# Designing a nanobody against a class II aldolase/adducin domain protein

The target is the class II aldolase/adducin N-terminal domain-containing protein from Agaricomycetes: MPSLPFTLTAGVRTSDKVYIAPSGVQKERIQPTHIFVLPYPQSLTPDNDRRFLRRPTATLKESACTPLFWNAFDLRSAGSCIHTHSQNAVLATLLWTGPVFKISHQMIKGVRIGGTGQALSYLDTLEVPIIENTPNEEDLKDSMAEAMIKYPAAAGVLVRCHGVYVWGNDWEKAKTQTECLDYLFEIAVKMKLAGLPVLQGENAVTA

The starting nanobody, numbered sequentially along its chain: QVQLQESGGGLVQAGGSLRLSCAASGNPSDFPWMGWYRQAPGKEREFVAAINIDGKTYYADSVKGRFTISRDNAKNTVYLQMNSLKPEDTAVYYCASINIGYWGQGTQVTVSS

Here is the predicted structure of the unmutated complex.
Amino acid sequence: MPSLPFTLTAGVRTSDKVYIAPSGVQKERIQPTHIFVLPYPQSLTPDNDRRFLRRPTATLKESACTPLFWNAFDLRSAGSCIHTHSQNAVLATLLWTGPVFKISHQMIKGVRIGGTGQALSYLDTLEVPIIENTPNEEDLKDSMAEAMIKYPAAAGVLVRCHGVYVWGNDWEKAKTQTECLDYLFEIAVKMKLAGLPVLQGENAVTA
Amino acid sequence: QVQLQESGGGLVQAGGSLRLSCAASGNPSDFPWMGWYRQAPGKEREFVAAINIDGKTYYADSVKGRFTISRDNAKNTVYLQMNSLKPEDTAVYYCASINIGYWGQGTQVTVSS
Repeated sequence: MPSLPFTLTAGVRTSDKVYIAPSGVQKERIQPTHIFVLPYPQSLTPDNDRRFLRRPTATLKESACTPLFWNAFDLRSAGSCIHTHSQNAVLATLLWTGPVFKISHQMIKGVRIGGTGQALSYLDTLEVPIIENTPNEEDLKDSMAEAMIKYPAAAGVLVRCHGVYVWGNDWEKAKTQTECLDYLFEIAVKMKLAGLPVLQGENAVTA
Repeated sequence: QVQLQESGGGLVQAGGSLRLSCAASGNPSDFPWMGWYRQAPGKEREFVAAINIDGKTYYADSVKGRFTISRDNAKNTVYLQMNSLKPEDTAVYYCASINIGYWGQGTQVTVSS
């Protein structure tokens, strides 16, 4: 069973199961006995109770991110999806006021096309769609799915003034991709605040 | 390696119809989501329509009611029926595997006024 890193919430999928962190437990205190196990595939609808292979006792509930993790499993065949409230991601959603974050930077080659495909070329532009936040996290499911469909090369989805969802073929690749995207959000924010262009060709006008 | 082959593009008058096809190599289960995207000269590539292996569909607002996406899982082929074509539908149309972000080579659709 994979361990969850500090400050991250994740879902992990095998061929027939999904492992989901609990809601409301401090991430550094999560134990293997706190993990929900659900069969996969499974349709997550409001009309049906979710099916569980393993449900921790007491009052624990699975992460509210569960329907959003399911988008990554269904739309990208991902093995893991990570959610984080990174300050860099939040700032990017405030400085890029439109529906998409874009950057041209040599470090985009650490990001895979669609999150699970080939690496981007350093001459490409990285695009990450930004969806609008909702009071309940579960209500992001449809807008996230739409964004992932509209941007099939995207490896993540930003949520306005909230954070980011990032996926990959497995837990370790999703985590590495999250770190790579977080670096790119940070540098993009710093460049924009410094008045430097963040897209290829715009950098040629400085000096 | 994934192989996607588009066909069915061509020249058509406004108000006409075309049907695009996209044949994919391999098993249909490897392509849970397939889609069509298009790129006009000097514009960014845009989403047109998507369909999953179970037949759930999404459409761009600009094509709703005029275009229909469908798939034949036995042939591992996705279709785009384009009716009531307009000059602004002129573009190269790309078939894509949404789950892996892979694109075909594209097929040209030209709608004359």

All structures and effects here come from a prediction model, not from measurement, and real binding may differ.

## Design 1

Q: What happens when the binder takes A50E in CDR2 and I98L in CDR3?

A: It ranks far worse than its parent, the starting nanobody. Binder A50 only grazes target I149, while I98 lightly touches target L75, R76, M148, I149 and P152. The mutant cannot be placed reliably on the target. A charged glutamate may be unwelcome beside hydrophobic I149, but this design cannot separate the two mutations.

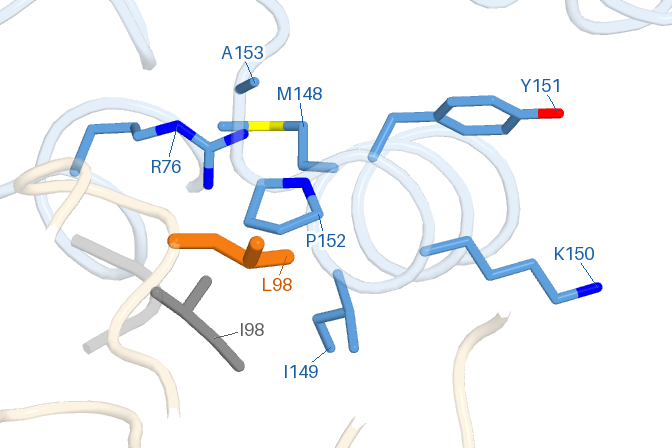
I98L near target M148, I149 and P152, with the variant laid onto the parent's pose, the old side chain gray, the new one orange and target residues blue. Throughout, dashed lines are the polar contacts of just the one model drawn; the description keeps to bonds found in a majority of the models.

## Design 2

Q: How does W33N in CDR1 fare together with I98R?

A: The predicted loss is large. Binder W33 rests its broad ring against target L75 and I149, with I98 near the same pair. After the mutations, the model finds no dependable binding position. A small amide and a charged arginine are probably poor partners for these nonpolar side chains.

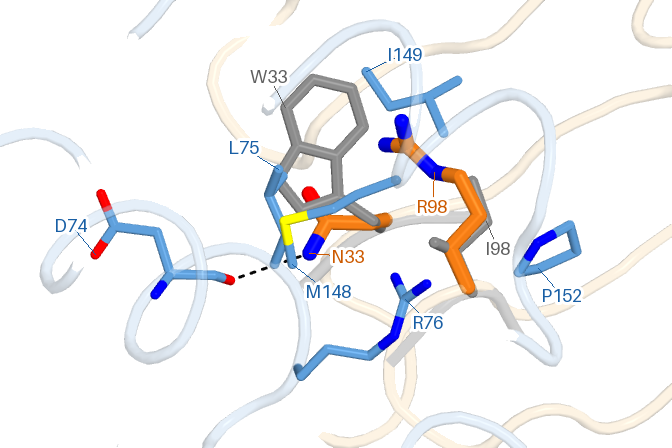
W33N and I98R with target L75, R76, I149 and P152.

## Design 3

Q: What about W33F alone?

A: This mutation is predicted to diminish binding. The parent's contacts with target L75 and I149 give way to an uncertain pose. Phenylalanine is still aromatic and hydrophobic, so the site seems to need something more, perhaps the breadth of tryptophan's fused rings.

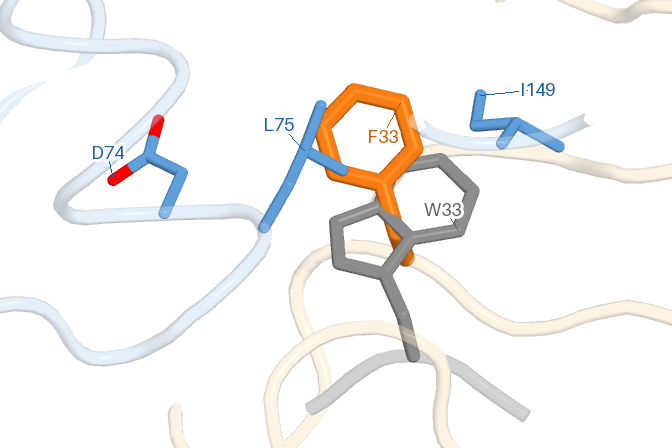
W33F with target D74, L75 and I149.

## Design 4

Q: And I98L by itself?

A: The design ranks worse. Isoleucine's light contacts around target I149 and P152 cannot be compared with leucine's, because the new placement is unreliable. The two residues are the same size but branch differently, so shape probably matters. The steeper drop in design 1 suggests that A50E adds a cost of its own.

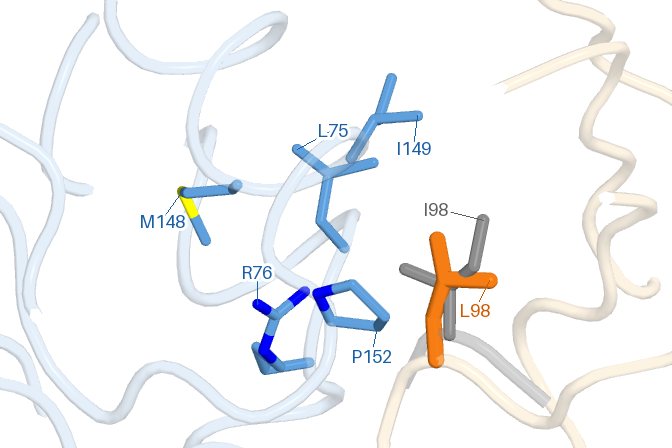
I98L with target L75, R76, M148, I149 and P152.

## Design 5

Q: What comes of pairing P32Y in CDR1 with N99H in CDR3?

A: The predicted effect is negative. Binder P32 brushes target D74 and S77, while N99 lies against target R76 and hydrogen-bonds through its backbone to target T116. With bulkier rings at both positions, no convincing pose emerges. Crowding is possible, but neither mutation can be singled out.

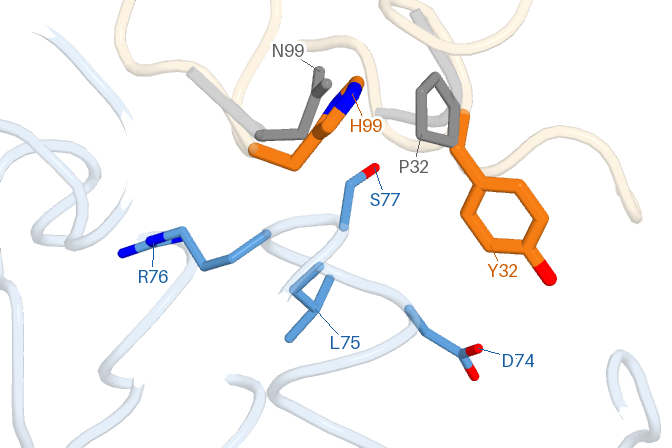
P32Y and N99H with target D74, L75, R76 and S77.

## Design 6

Q: What do I53W in CDR2 and G101N in CDR3 do together?

A: They give a predicted gain, and this design becomes the parent. Binder position 53 has no consistent target contact before or after, and N101 only skims target I113 and P152, as glycine does.

The differences lie elsewhere. Binder W33 now also reaches target D74, A50 settles against target I149, and D54 hydrogen-bonds to target S43, while the salt bridge from binder E44 to target K102 disappears. The mutations may act indirectly, by adjusting how the loops sit.

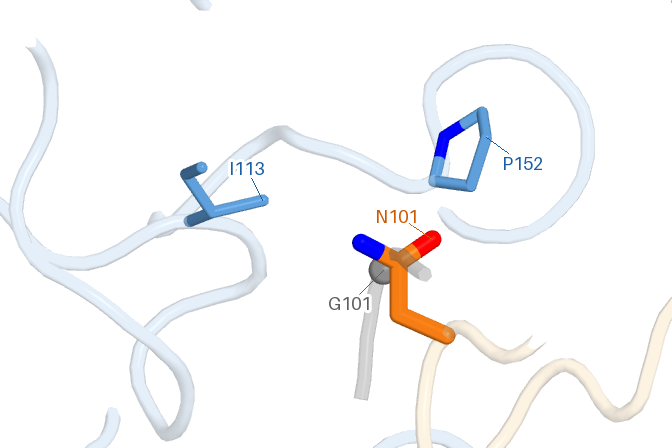
G101N with target I113 and P152.

## Design 7

Q: Within CDR2, what is the effect of D54R with Y58F?

A: The pair is predicted to boost binding greatly, and both mutations are carried forward. Binder position 54 trades its hydrogen bond to target S43 for packing against target L44, which arginine's long side chain can reach. F58 gives up tyrosine's hydrogen bond to target D142 but lies along the helix at D142, A145, E146 and I149.

Binder P32 also gains contact with target D74, and W53 with target L44, while binder Y37 leaves target P152. Better packing may outweigh the lost hydrogen bonds, though this comparison cannot divide the credit.

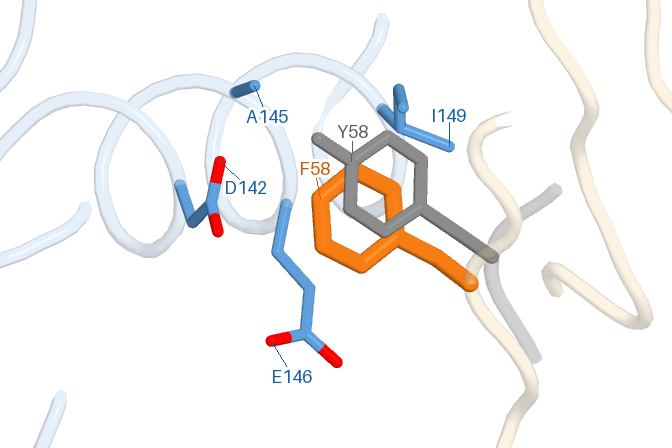
Y58F with target D142, A145, E146 and I149.

## Design 8

Q: Where does P32I lead?

A: It ranks better and becomes the new parent. Binder I32 sits against target D74, as proline does, and binder W53 loses its contact with target L44. These contacts do not explain the gain. Isoleucine may fit the space more snugly, or removing proline may let CDR1 relax.

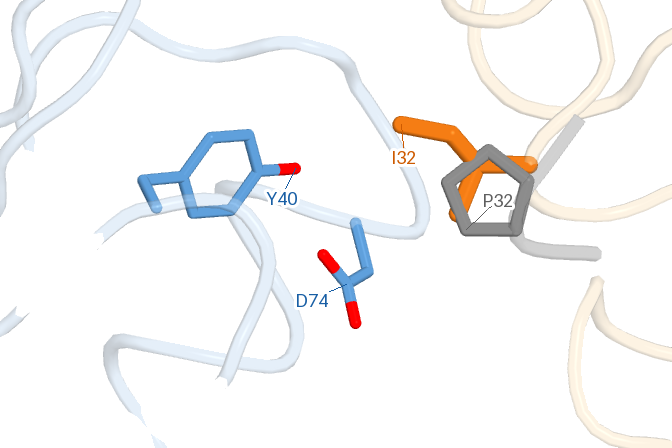
P32I with target Y40 and D74.

## Design 9

Q: Suppose CDR2 takes R54Y and F58L. What follows?

A: A predicted loss. Where binder R54 touches target L44, tyrosine spreads over S43, L44, T45 and P46 and hydrogen-bonds to the S43 backbone. But L58 retains only target E146 from phenylalanine's footprint, and binder K56 comes near target K141, a like charge. The added loop contacts apparently fail to make up for thinner helix coverage and possible repulsion.

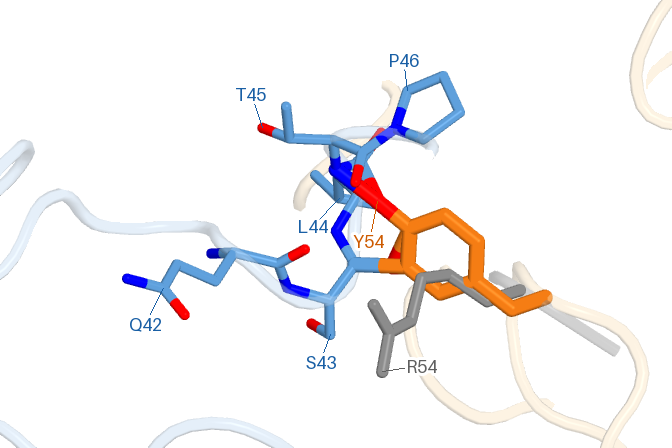
R54Y with target Q42, S43, L44, T45 and P46.

## Design 10

Q: How does the parent respond to W33I?

A: It ranks far worse. Binder W33 spans target D74, L75 and I149, whereas the isoleucine variant has no trustworthy pose. A compact hydrophobic side chain probably cannot bridge the two target helices that carry these residues.

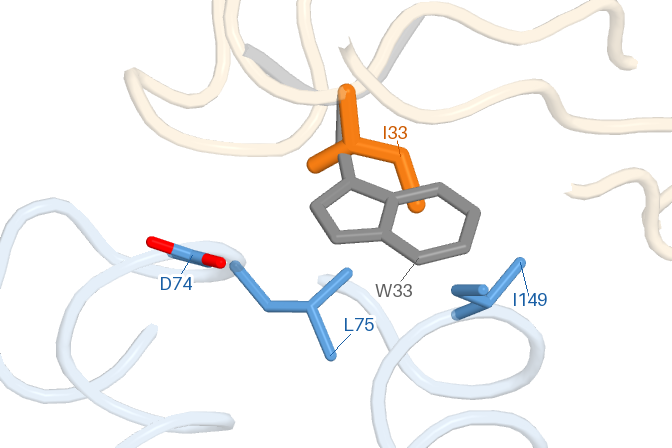
W33I with target D74, L75 and I149, the variant laid onto the parent's pose.

## Design 11

Q: What does I32A do?

A: It is predicted to diminish binding. Binder I32 leans on target D74, but alanine makes no lasting target contact. A methyl group seems too short here, which suggests that isoleucine's advantage involves its side chain and not just the absence of proline.

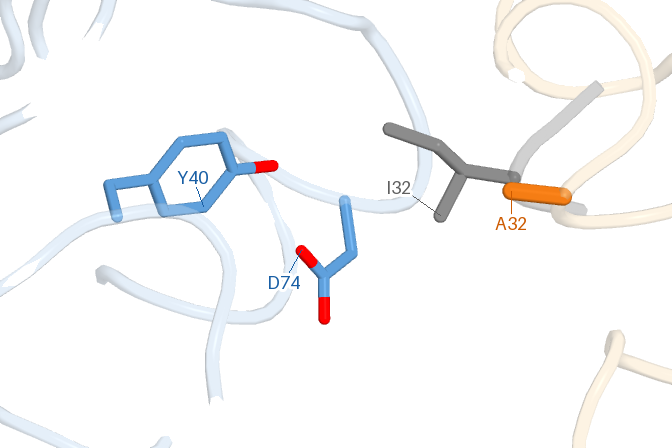
I32A with target Y40 and D74.

## Design 12

Q: What is the result of combining W33Y and N99A?

A: The predicted effect is negative. Binder Y33 meets target D74, L75 and I149, just as tryptophan does. A99 keeps asparagine's contact with target L75 and its backbone hydrogen bond to target S77, but loses the R76 packing and the side-chain hydrogen bond to S77.

Binder W53 replaces R54 against target L44, and F58 slips off target D142. Losing the amide is a plausible cost, though the smaller ring at position 33 may contribute.

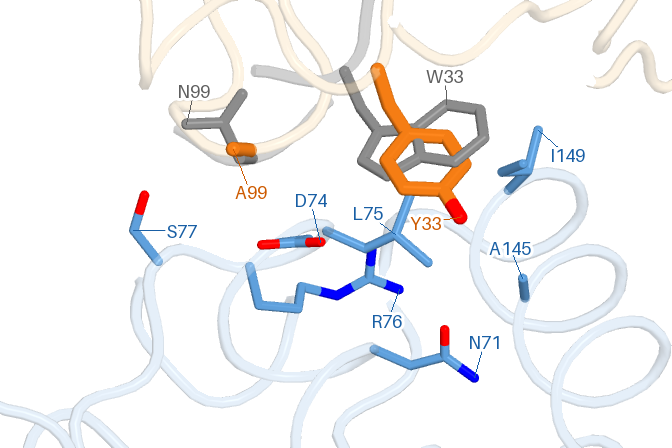
W33Y and N99A with target D74, L75, R76, S77 and I149.

## Design 13

Q: How do F58L and I98P fare as a pair?

A: They bring a large predicted loss. Binder L58 keeps target E146 and I149 but lets go of D142 and A145. P98 still meets target I149, as isoleucine does, yet the nanobody shifts position. Binder W33 loses target D74, A50 loses I149, and R54 loses L44. Proline may distort CDR3 while leucine covers less of the helix.

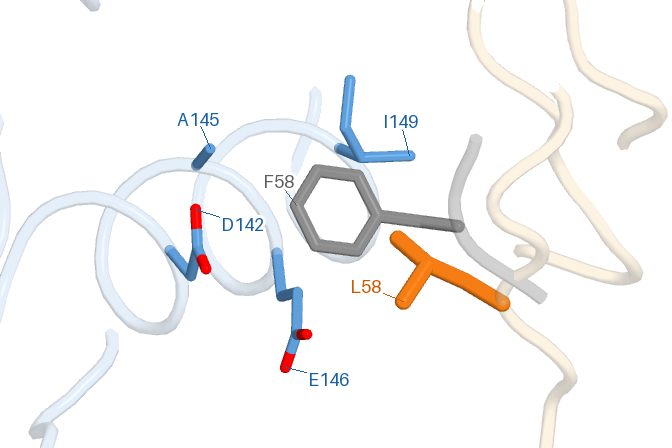
F58L with target D142, A145, E146 and I149.

## Design 14

Q: What if F58Y restores the original tyrosine?

A: The design ranks about the same, and the parent keeps F58. Binder Y58 covers the same stretch of target helix and regains the hydrogen bond to D142. Meanwhile, binder R54 leaves target L44, and N99 loses its backbone bond to target S77.

The ring appears to matter more than the hydroxyl. That points toward D54R as the main source of design 7's gain, although its L44 contact, dispensable here, cannot be the whole reason.

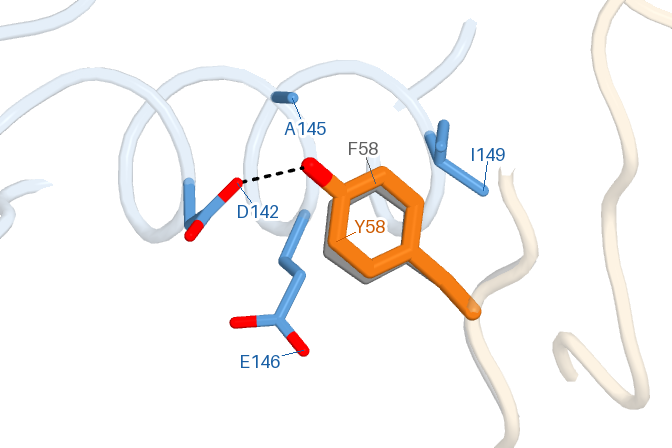
F58Y with target D142, A145, E146 and I149.

## Design 15

Q: What happens with I32V and I98P?

A: The predicted effect is strongly negative. Binder V32 preserves the contact with target D74. P98, however, gives up isoleucine's packing on target I149 and only grazes L75 and R76. Binder N99 gains a backbone-to-backbone hydrogen bond with target L75, while R54 parts from target L44. Both designs containing I98P fall sharply, making proline the likelier cause, though it is never tested alone.

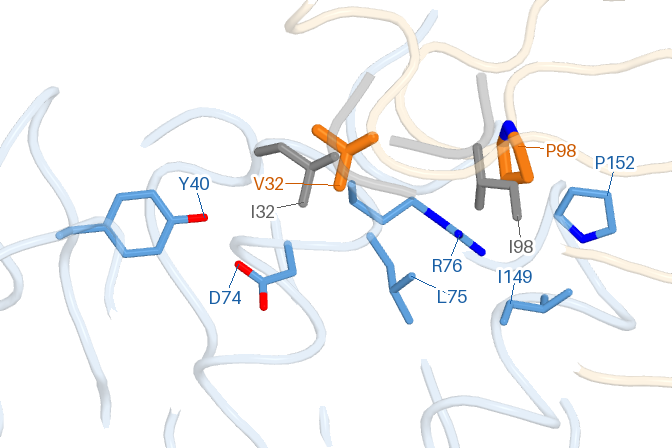
I32V and I98P with target D74, L75, R76 and I149.

## Design 16

Q: What does W33L do alongside I100V in CDR3?

A: This design ranks far worse. In the parent, binder W33 covers target D74, L75 and I149, while I100 just brushes target S77. The mutant's placement is too uncertain to assign contacts. Given the other substitutions at position 33, losing tryptophan is the probable cause, but I100V is not isolated.

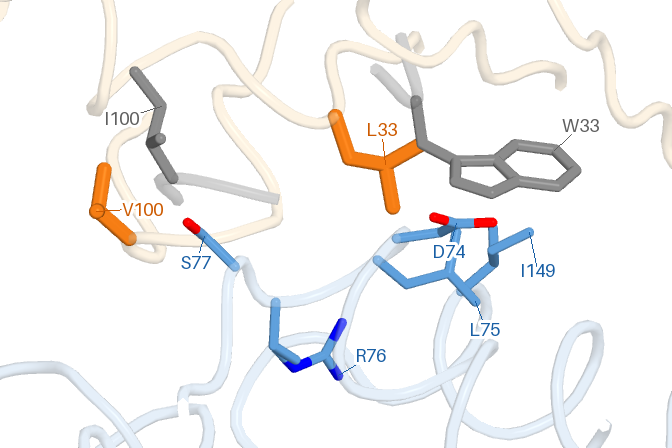
W33L and I100V with target D74, L75, S77 and I149.

## What the target wants

Design 8 is the best overall. It carries P32I, I53W, D54R, Y58F and G101N, ranks far better than the starting nanobody, and has a confidently predicted interface.

Its sequence: QVQLQESGGGLVQAGGSLRLSCAASGNPSDFIWMGWYRQAPGKEREFVAAINWRGKTFYADSVKGRFTISRDNAKNTVYLQMNSLKPEDTAVYYCASININYWGQGTQVTVSS

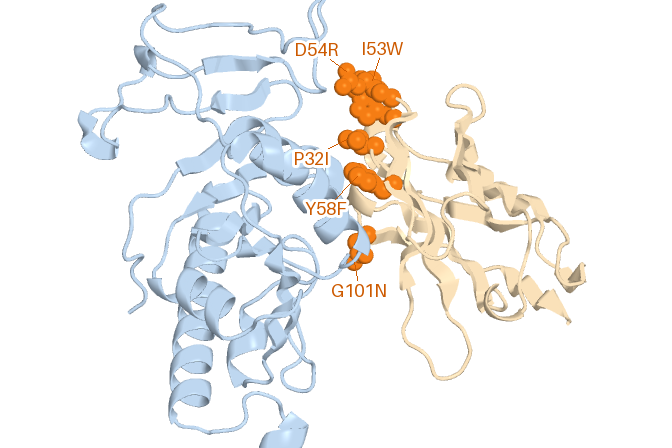
The whole final complex, with the target pale blue, the binder pale orange and the side chains that differ from the start as orange spheres.

The predictions favor a binder that surrounds target I149 with nonpolar side chains. Binder W33, F47, A50, F58 and I98 all pack against it, and Y37 hydrogen-bonds to its backbone. Framework residues extend this patch, with binder F47 on target K150 and W103 on target P152.

Within the patch, shape appears to count. The model prefers tryptophan at binder position 33, bridging to target D74 and L75, and isoleucine at 98. Position 58 suits an aromatic ring, phenylalanine or tyrosine, along the target's D142 to I149 helix.

Around the edge, the favored design places binder I32 against target D74, R54 against target L44, and K56 in a salt bridge with target D142. Binder N99 packs against target L75 and R76 and hydrogen-bonds to S77. Binder W53 and N101 come as a pair, with no clear direct role.

The predictions argue against smaller residues at binder position 33, leucine at 98 and alanine at 32. From combined mutations, and so less certainly, they also disfavor charge at 50 or 98, proline at 98, leucine at 58 and replacing N99. An added hydrogen bond or a wider footprint at one position does not by itself ensure a predicted gain.